Designing a minibinder against a Cytophagales methyltransferase

The surface covered by this 63-residue minibinder is the exposed edge of a β-sheet near the target's N-terminus, together with a neighbouring helix and nearby loops. The target is a methylated-DNA–protein-cysteine methyltransferase from Cytophagales, or possibly one domain of it. Every structure and binding outcome here is a prediction, with no experimental affinity measurements behind it.

Target sequence: MYELLYNSPIGLLLVKGSQAGIRSVQFQTDHSYHLAQDQQLPDCMLEAVEQLTDYFCHQRNSFDLPLDLSGTPFQQTVWKALLNIPPGQTLSYGQLAERIGAPGSARAVGMANAQNPCLILLPCHRVIGSNGVLTGYAGGLLRKQWLLQHEQQVLQLCLF

Starting binder: RLPVVIIFKNKNGKYPSYYMFPYGSEPDRKELEKAARRAGISLEEAEEQVREAMEKVRKFLEQ

Backbone model:
């Protein structure tokens, strides 16, 4: 297991991965991390740094990275369905439940969404309450709003 | 050592480049200069952003 810290505009991200892919992207953790000396990072983690930097610079709005996700089949179905929500758009929890063939499962979808291991890479921030209210985000509601607003500006030309 | 990635903010508020180094080591001046040029900022400004980022990392690791 390899780790790095990414100092993003909205806080430190702890990125974890292996040769198989990215395992997690999280803002806040109280768990101990492994200090690896003189180890070369897997290519997928180097690519994650490139793509995250492009995302924050408005040069990218989706990610093309191998993910090594651990979760129930239902969780993985929910997390993979997040990738079909375009940047600048949102779904309600109920709408996402319908898309995965589980109408009426909005609460279960919300629980799986809250356990998203790869914040930003799996865009759980694009799922909101049916009345448009931001109801939760593992990185906090201010970060959720920031990400939504950031993605609305993706097509704005860089001034210089 | 734990790799730390710092993205550099330019005068337009964008983040066109990054710099990665092992936590606790001295930044490589030549590599930092390259990253600063890619971001369109001075070496002094890049060094300041590195110092600010390292204070955040230090606080995170010491909690």
């Amino acid at each position: 297991m390899y780790e790095l810290l990414y100092n993003s505009p909205i806080g430190l991200l702890l990125v974890k991965g292996s040769q198989a892919g990215i395992r997690s992207v999280q803002f806040q953790t109280d768990h101990s991390y492994h200090l690896a000396q003189d180890q070369q990072l897997p290519d997928c983690m180097l690519e994650a740094v490139e793509q995250l930097t492009d995302y924050f610079c408005h040069q990218r709005n989706s990610f093309d990275l191998p993910l090594d996700l651990s979760g129930t089949p239902f969780q993985q179905t929910v997390w993979k369905a997040l990738l079909n929500i375009p940047p600048g758009q949102t779904l309600s929890y109920g709408q996402l439940a319908e898309r995965i063939g589980a109408p009426g499962s909005a609460r279960a979808v919300g629980m799986a969404n809250a356990q998203n291991p790869c914040l930003i890479l799996l865009p759980c921030h694009r799922v909101i309450g049916s009345n448009g209210v931001l109801t939760g985000y593992a990185g906090g509601l201010l970060r959720k709003q920031w990400l939504l607003q950031h993605e609305q500006q993706v097509l704005q030309l860089c001034l210089f | 050592r734990l790799p730390v990635v710092i993205i550099f903010k330019n005068k337009n508020g964008k983040y066109p480049s990054y710099y990665m180094f092992p936590y606790g080591s001295e930044p490589d001046r030549k590599e930092l200069e390259k990253a600063a040029r890619r971001a369109g900022i001075s070496l002094e400004e890049a060094e300041e952003q590195v110092r600010e980022a390292m204070e955040k990392v230090r606080k995170f690791l010491e909690q």

The binder's first strand pairs with the target's edge strand through backbone hydrogen bonds. Its second strand faces the target helix, and its second helix lies over target Leu5 and Leu12. Each trial edits the best binder so far, the parent, and is compared with it. Edits come in pairs, so individual effects can only be inferred.

Trial 1. The edits are Tyr18Ser and Ala53His. Tyr18, on the second strand, packs against target Val49, Glu50 and Thr53 and hydrogen-bonds to Glu50; Ala53, on the second helix, grazes target Asn7. Predicted binding is greatly reduced. Ser18 hydrogen-bonds to Thr53 and His53 to Asn7, but position 18 loses Val49 and Glu50, and binder Ile7 leaves target Tyr6 and Pro9. The new polar bonds probably cannot repay the lost packing.

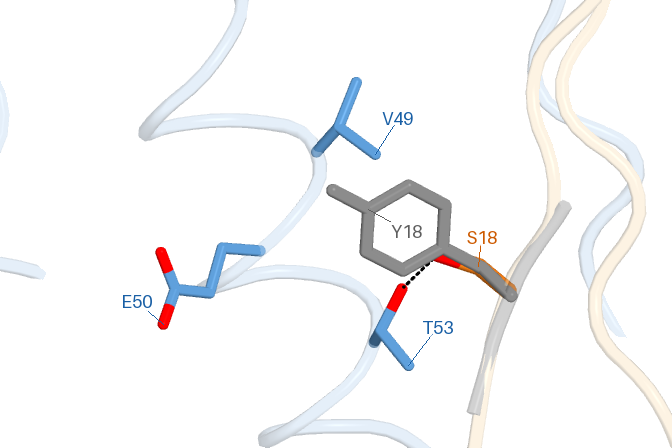
Tyr18Ser beside target Val49, Glu50 and Thr53, with the old side chain gray, the new one orange and target residues blue. These views use one predicted model apiece and draw its polar contacts as dashes; the description keeps to bonds found in a majority of the models.

Trial 2. Val5Ile is paired with Tyr15Ala. Val5, in the first strand, makes backbone hydrogen bonds to target Leu5 and Asn7 and packs against Tyr6 and Val49. Tyr15, in a loop, rests on target Pro9. The pair greatly reduces predicted binding. Ile5 keeps valine's contacts and adds target Leu4, whereas Ala15 has no lasting partner. Uncovering Pro9 is the visible loss, though isoleucine may also fit less well.

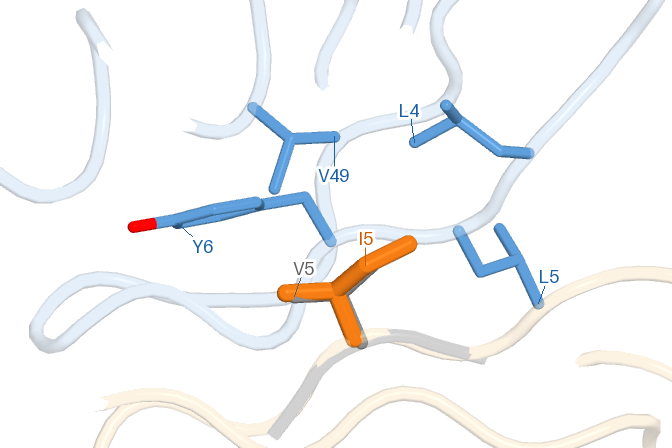
Val5Ile with target Leu4, Leu5, Tyr6 and Val49.

Trial 3. Tyr15Trp replaces the ring on target Pro9, and Lys56Arg alters a helix residue that only brushes target Asn7 and Leu12. Predicted binding is essentially unchanged, and the parent stays. Trp15 still covers Pro9, suggesting that either aromatic face suits the proline ring. Arg56 hydrogen-bonds to Asn7 and packs against Leu12 without evident benefit.

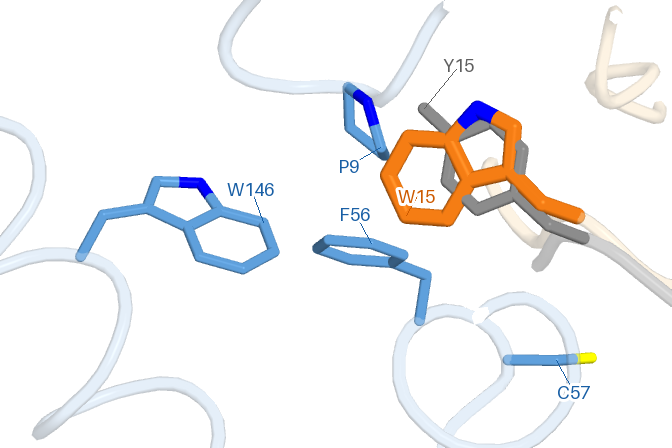
Tyr15Trp near target Pro9, Phe56, Cys57 and Trp146.

Trial 4. The edits are Leu2Lys and Met20Leu. Leu2, just before the first strand, lies against target Glu3, Leu4 and Leu5; Met20 reaches from the second strand to target Val49. Here predicted binding is sharply reduced. Lys2 forms a salt bridge with Glu3 and touches Leu5 and Tyr33 but loses Leu4. Leu20 leaves Val49 and only skims target Leu41 and Leu46. An exposed salt bridge is likely poor compensation for this hydrophobic contact.

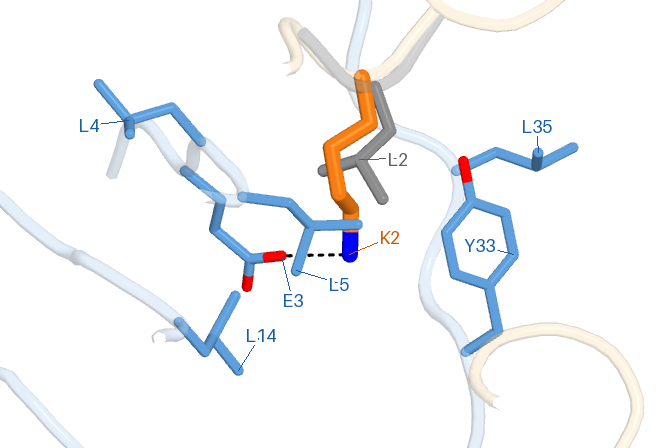
Leu2Lys among target Glu3, Leu4, Leu5 and Tyr33.

Trial 5. Ile6Lys changes a first-strand residue with little contact beyond a brush with target Asn7, while Tyr18Leu replaces the ring on the target helix. Predicted binding is greatly reduced, and the variant cannot be placed reliably on the target. There are no new contacts to interpret. Leucine lacks tyrosine's hydroxyl for Glu50, and lysine might disturb the binder's fold, but both explanations are conjecture.

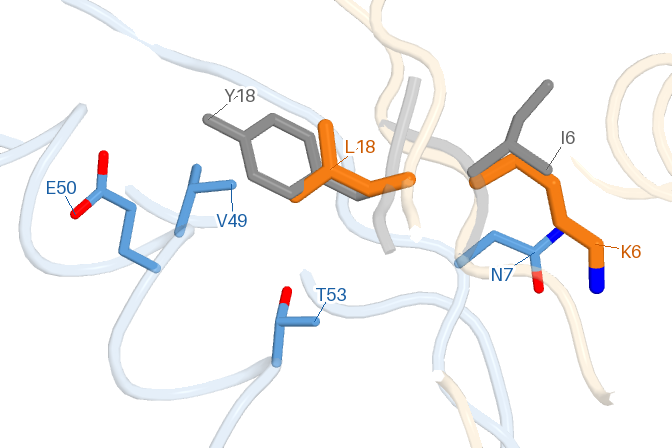
Tyr18Leu and Ile6Lys with target Asn7, Val49, Glu50 and Thr53.

Trial 6. Ala53Leu and Phe60His both lie on the second helix, where Ala53 sits close to target Asn7 and Phe60 covers target Leu5, Leu12 and Thr29. The result is plainly reduced predicted binding. Leu53 packs against Asn7, while His60 touches Leu12 and Gln28 but gives up Leu5 and Thr29. Binder Tyr15 also leaves Pro9. A smaller, more polar ring probably suits the leucine patch less well, and added bulk at 53 may shift the binder.

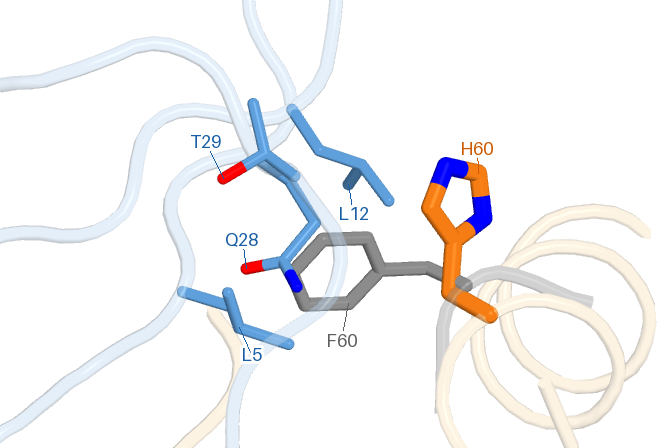
Phe60His with target Leu5, Leu12, Gln28 and Thr29.

Trial 7. Leu2Ile reshapes the side chain on target Glu3, Leu4 and Leu5, and Val57Ala trims a helix residue packed against target Leu5 and Leu12. Predicted binding is about unchanged, so neither edit is kept. Ile2 retains leucine's partners and adds target Tyr33. Ala57 has only a light hold on the leucines, but binder Val4 and Leu61 now meet Leu5 and may compensate. A gain from one edit could also mask a loss from the other.

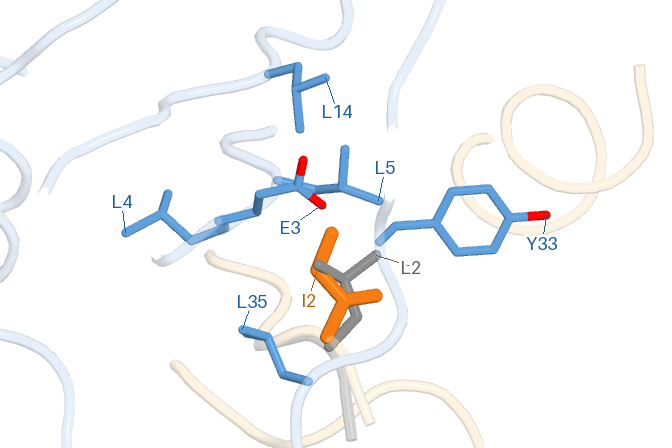
Leu2Ile beside target Glu3, Leu4, Leu5 and Tyr33.

Trial 8. Val5Leu and Ile7Val change the pairing strand, where Val5 contacts target Tyr6 and Val49, and Ile7 contacts target Tyr6, Pro9 and Thr53. Predicted binding is greatly reduced, and no dependable bound arrangement emerges. Leucine is less inclined than valine to form a strand and may fit differently, but the edits cannot be separated.

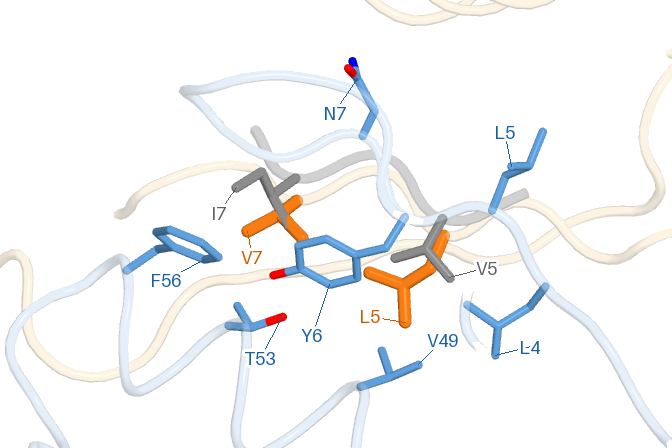
Val5Leu and Ile7Val, laid onto the parent's pose, near target Tyr6, Asn7, Val49 and Thr53.

Trial 9. Val4Leu enlarges a strand residue that grazes target Leu5, and Val5Thr puts a hydroxyl on the side chain meeting target Tyr6 and Val49. This leaves predicted binding much reduced. Binder Leu4 now packs against target Leu5, but binder Phe60 loses that contact. Thr5 keeps the backbone bonds and Tyr6 but loses Val49. Since threonine is shaped much like valine, its polarity may be the difficulty.

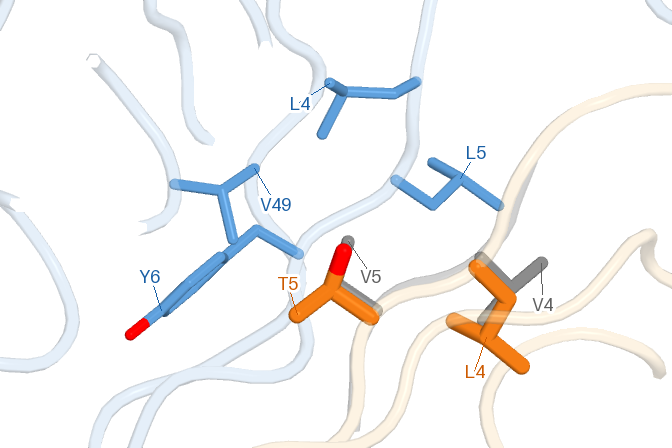
Val5Thr and Val4Leu with target Leu4, Leu5, Tyr6 and Val49.

Trial 10. Val5Tyr and Tyr18His replace two residues that share target Val49, with Val5 also on Tyr6 and Tyr18 on Glu50 and Thr53. Predicted binding is plainly reduced. Tyr5 keeps the strand pairing and extends to target Leu4 and Leu41, while binder Leu2 loses Leu4. His18 touches Val49 and hydrogen-bonds to Glu50 and Thr53, perhaps preserving part of tyrosine's role. The drop is milder than with smaller replacements at position 5, so size alone cannot explain that position.

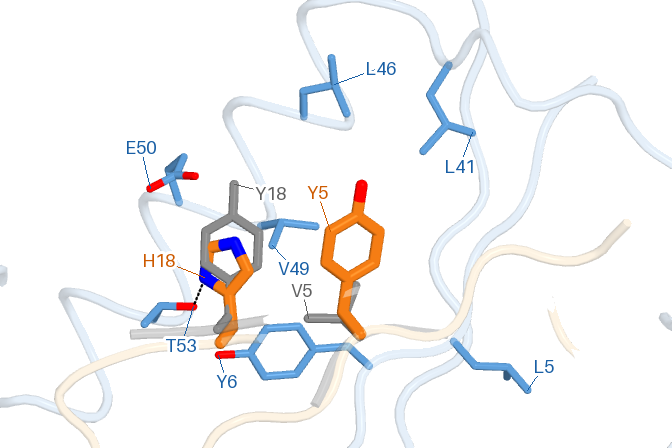
Val5Tyr and Tyr18His against target Tyr6, Leu41, Val49, Glu50 and Thr53.

Trial 11. Leu2Phe alters the contact with target Glu3, Leu4 and Leu5, and Ala53Ile enlarges the residue beside target Asn7. Predicted binding is reduced by a wide margin. Phe2 trades Leu4 for Tyr33, Ile53 packs against Asn7, and binder Ile7 loses target Thr53. The ring may not fit where leucine does, and a larger residue at binder position 53 may again crowd the interface.

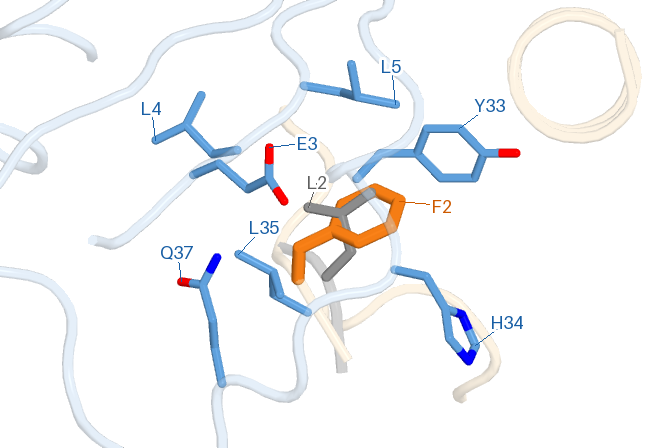
Leu2Phe near target Glu3, Leu4, Leu5 and Tyr33.

Trial 12. Leu2Phe is now combined with Pro3Ser. Next to Leu2 and its contacts on the edge strand, Pro3 packs against target Leu4 and Leu41 and makes a backbone hydrogen bond to Leu5. The combination strongly reduces predicted binding. Phe2 touches only target Leu5 and Leu35, and Ser3 keeps just the backbone bond. Neither now covers Leu4, which suggests that strand pairing needs nonpolar packing around it.

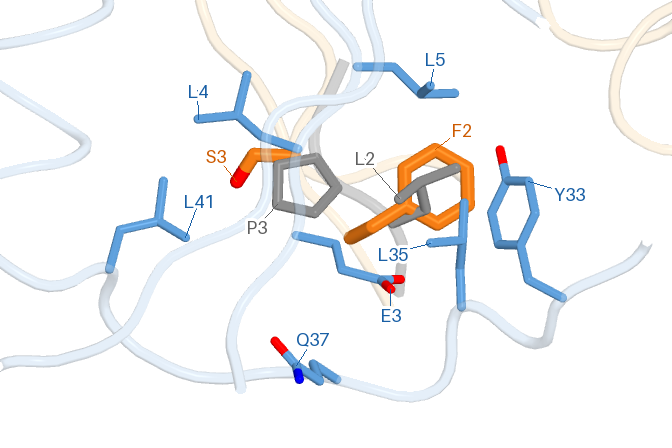
Leu2Phe and Pro3Ser with target Glu3, Leu4, Leu5, Leu35 and Leu41.

Trial 13. Pro3Tyr replaces the proline on target Leu4 and Leu41, and Lys30Arg changes a first-helix residue with no persistent target contact. Predicted binding is clearly reduced. Tyr3 retains the backbone bond and Leu41 but, like serine, loses Leu4. Arg30 stays clear of the target, so the likelier cause is the loss of proline's compact, rigid fit.

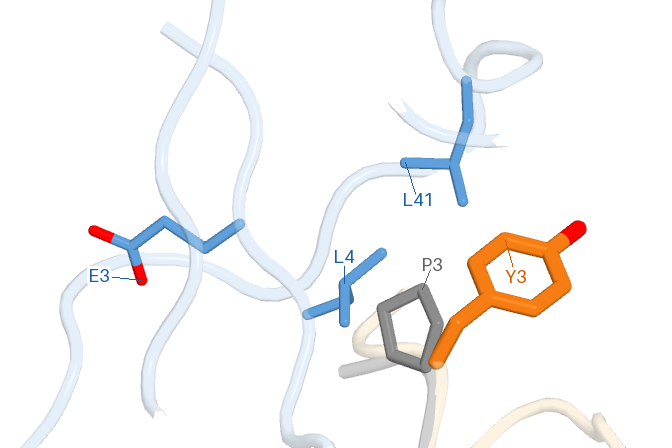
Pro3Tyr beside target Glu3, Leu4 and Leu41.

Trial 14. Val4Ala shortens a residue that skims target Leu5, and Tyr18Lys replaces the ring across target Val49, Glu50 and Thr53. Predicted binding comes out greatly reduced. Ala4 still skims Leu5, and Lys18 touches Val49 and Thr53 and forms a salt bridge with Glu50; binder Leu2 loses target Leu4. The contacts only partly explain so large a drop, but a flexible chain probably covers the helix less well than a ring.

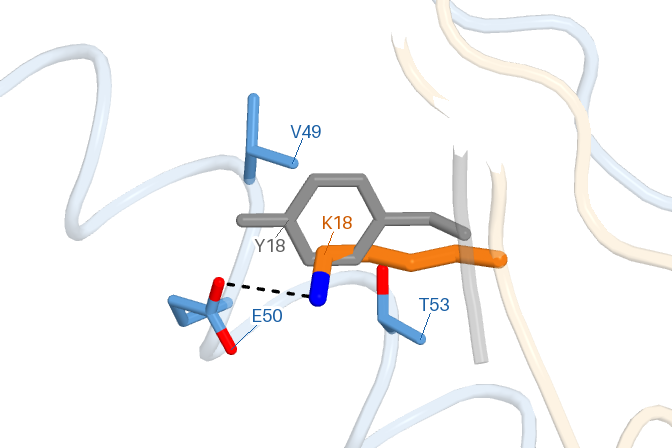
Tyr18Lys against target Val49, Glu50 and Thr53.

Trial 15. The edits are Arg1Ser and Ile7Pro. The terminal Arg1 brushes target Ala36 and Gln37, while Ile7 packs against target Tyr6, Pro9 and Thr53. Predicted binding is improved, and this variant becomes the parent. Ser1 lightly touches Gln37 and Gln39, and Pro7 packs against Tyr6 and Asn7, giving up Pro9 and Thr53. These contacts do not explain the gain. Proline may hold the strand in a useful shape, or removing the arginine may help.

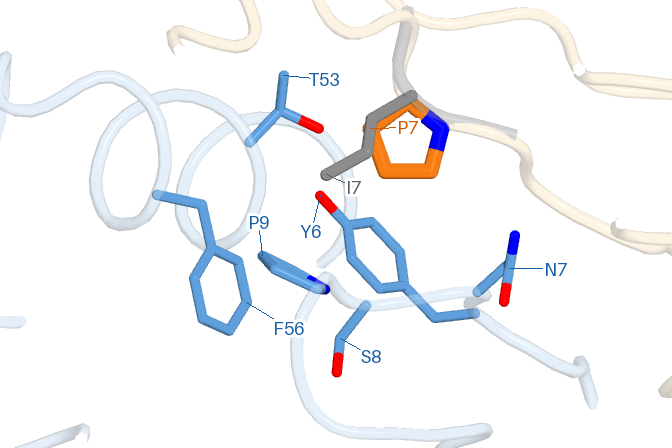
Ile7Pro with target Tyr6, Asn7, Pro9 and Thr53.

Trial 16. Leu2Ile and Pro22Arg are made on the new parent, where Leu2 touches target Glu3, Leu4, Leu5 and Tyr33, and Pro22, on the second strand, has no regular partner. Predicted binding is improved, and both edits are kept. Ile2 holds Glu3, Leu4 and Leu5 but drops Tyr33. Arg22 packs against target Asp38 and hydrogen-bonds to the Gln39 backbone. A long, positive side chain plausibly suits this polar, acidic loop, although Ile2 may contribute too.

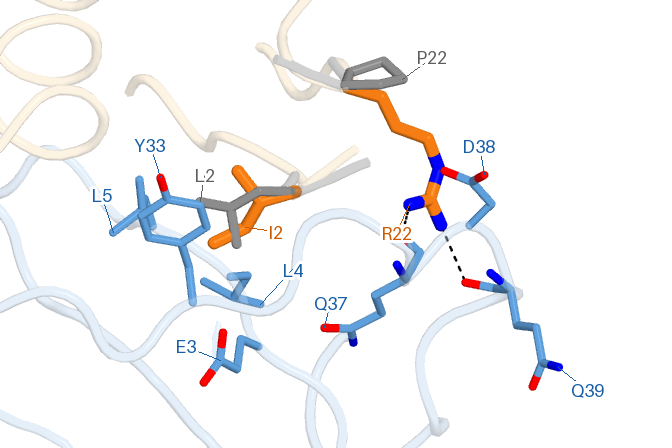
Leu2Ile and Pro22Arg with target Glu3, Leu4, Leu5, Asp38 and Gln39.

The best design overall comes from trial 16 and carries Arg1Ser, Leu2Ile, Ile7Pro and Pro22Arg. Its predicted binding is improved over the start, and its interface is modelled with confidence.

Final binder: SIPVVIPFKNKNGKYPSYYMFRYGSEPDRKELEKAARRAGISLEEAEEQVREAMEKVRKFLEQ

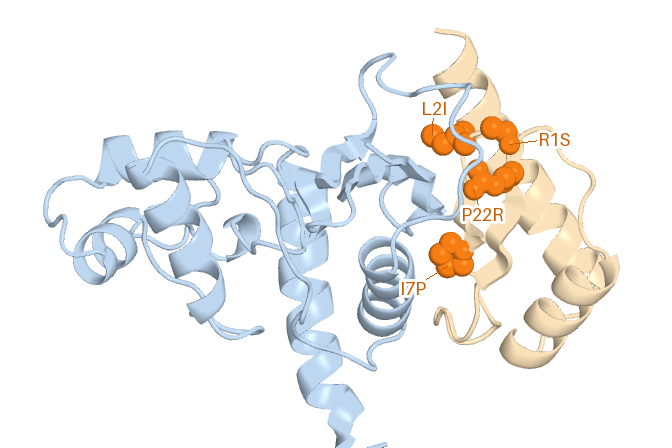
The final complex, with the target pale blue, the binder pale orange and side chains that differ from the start shown as orange spheres.

For this target, the predictions favor backbone pairing from binder positions 3 and 5 to target Leu5 and Asn7, surrounded by well-fitted nonpolar side chains. That means isoleucine or leucine at 2 and proline at 3 to cover target Leu4, and valine at 5 against Tyr6 and Val49. Tyr18 offers the target helix both a ring and a hydrogen bond, with Met20 alongside. Tyrosine or tryptophan at 15 covers target Pro9, and Phe60 covers Leu5 and Leu12. Ser1, Pro7 and Arg22 belong to the improved designs, though none was tested alone.

The predictions argue against lysine or phenylalanine at 2, the replacements tried at 3, 5 and 18, and bulk at 53, bearing in mind that each had a companion edit. Added salt bridges and hydrogen bonds do not rescue variants that lose nonpolar packing. The more promising place for a charged side chain is the rim of the interface, reaching toward target Asp38 and Gln39 while the core contacts stay intact.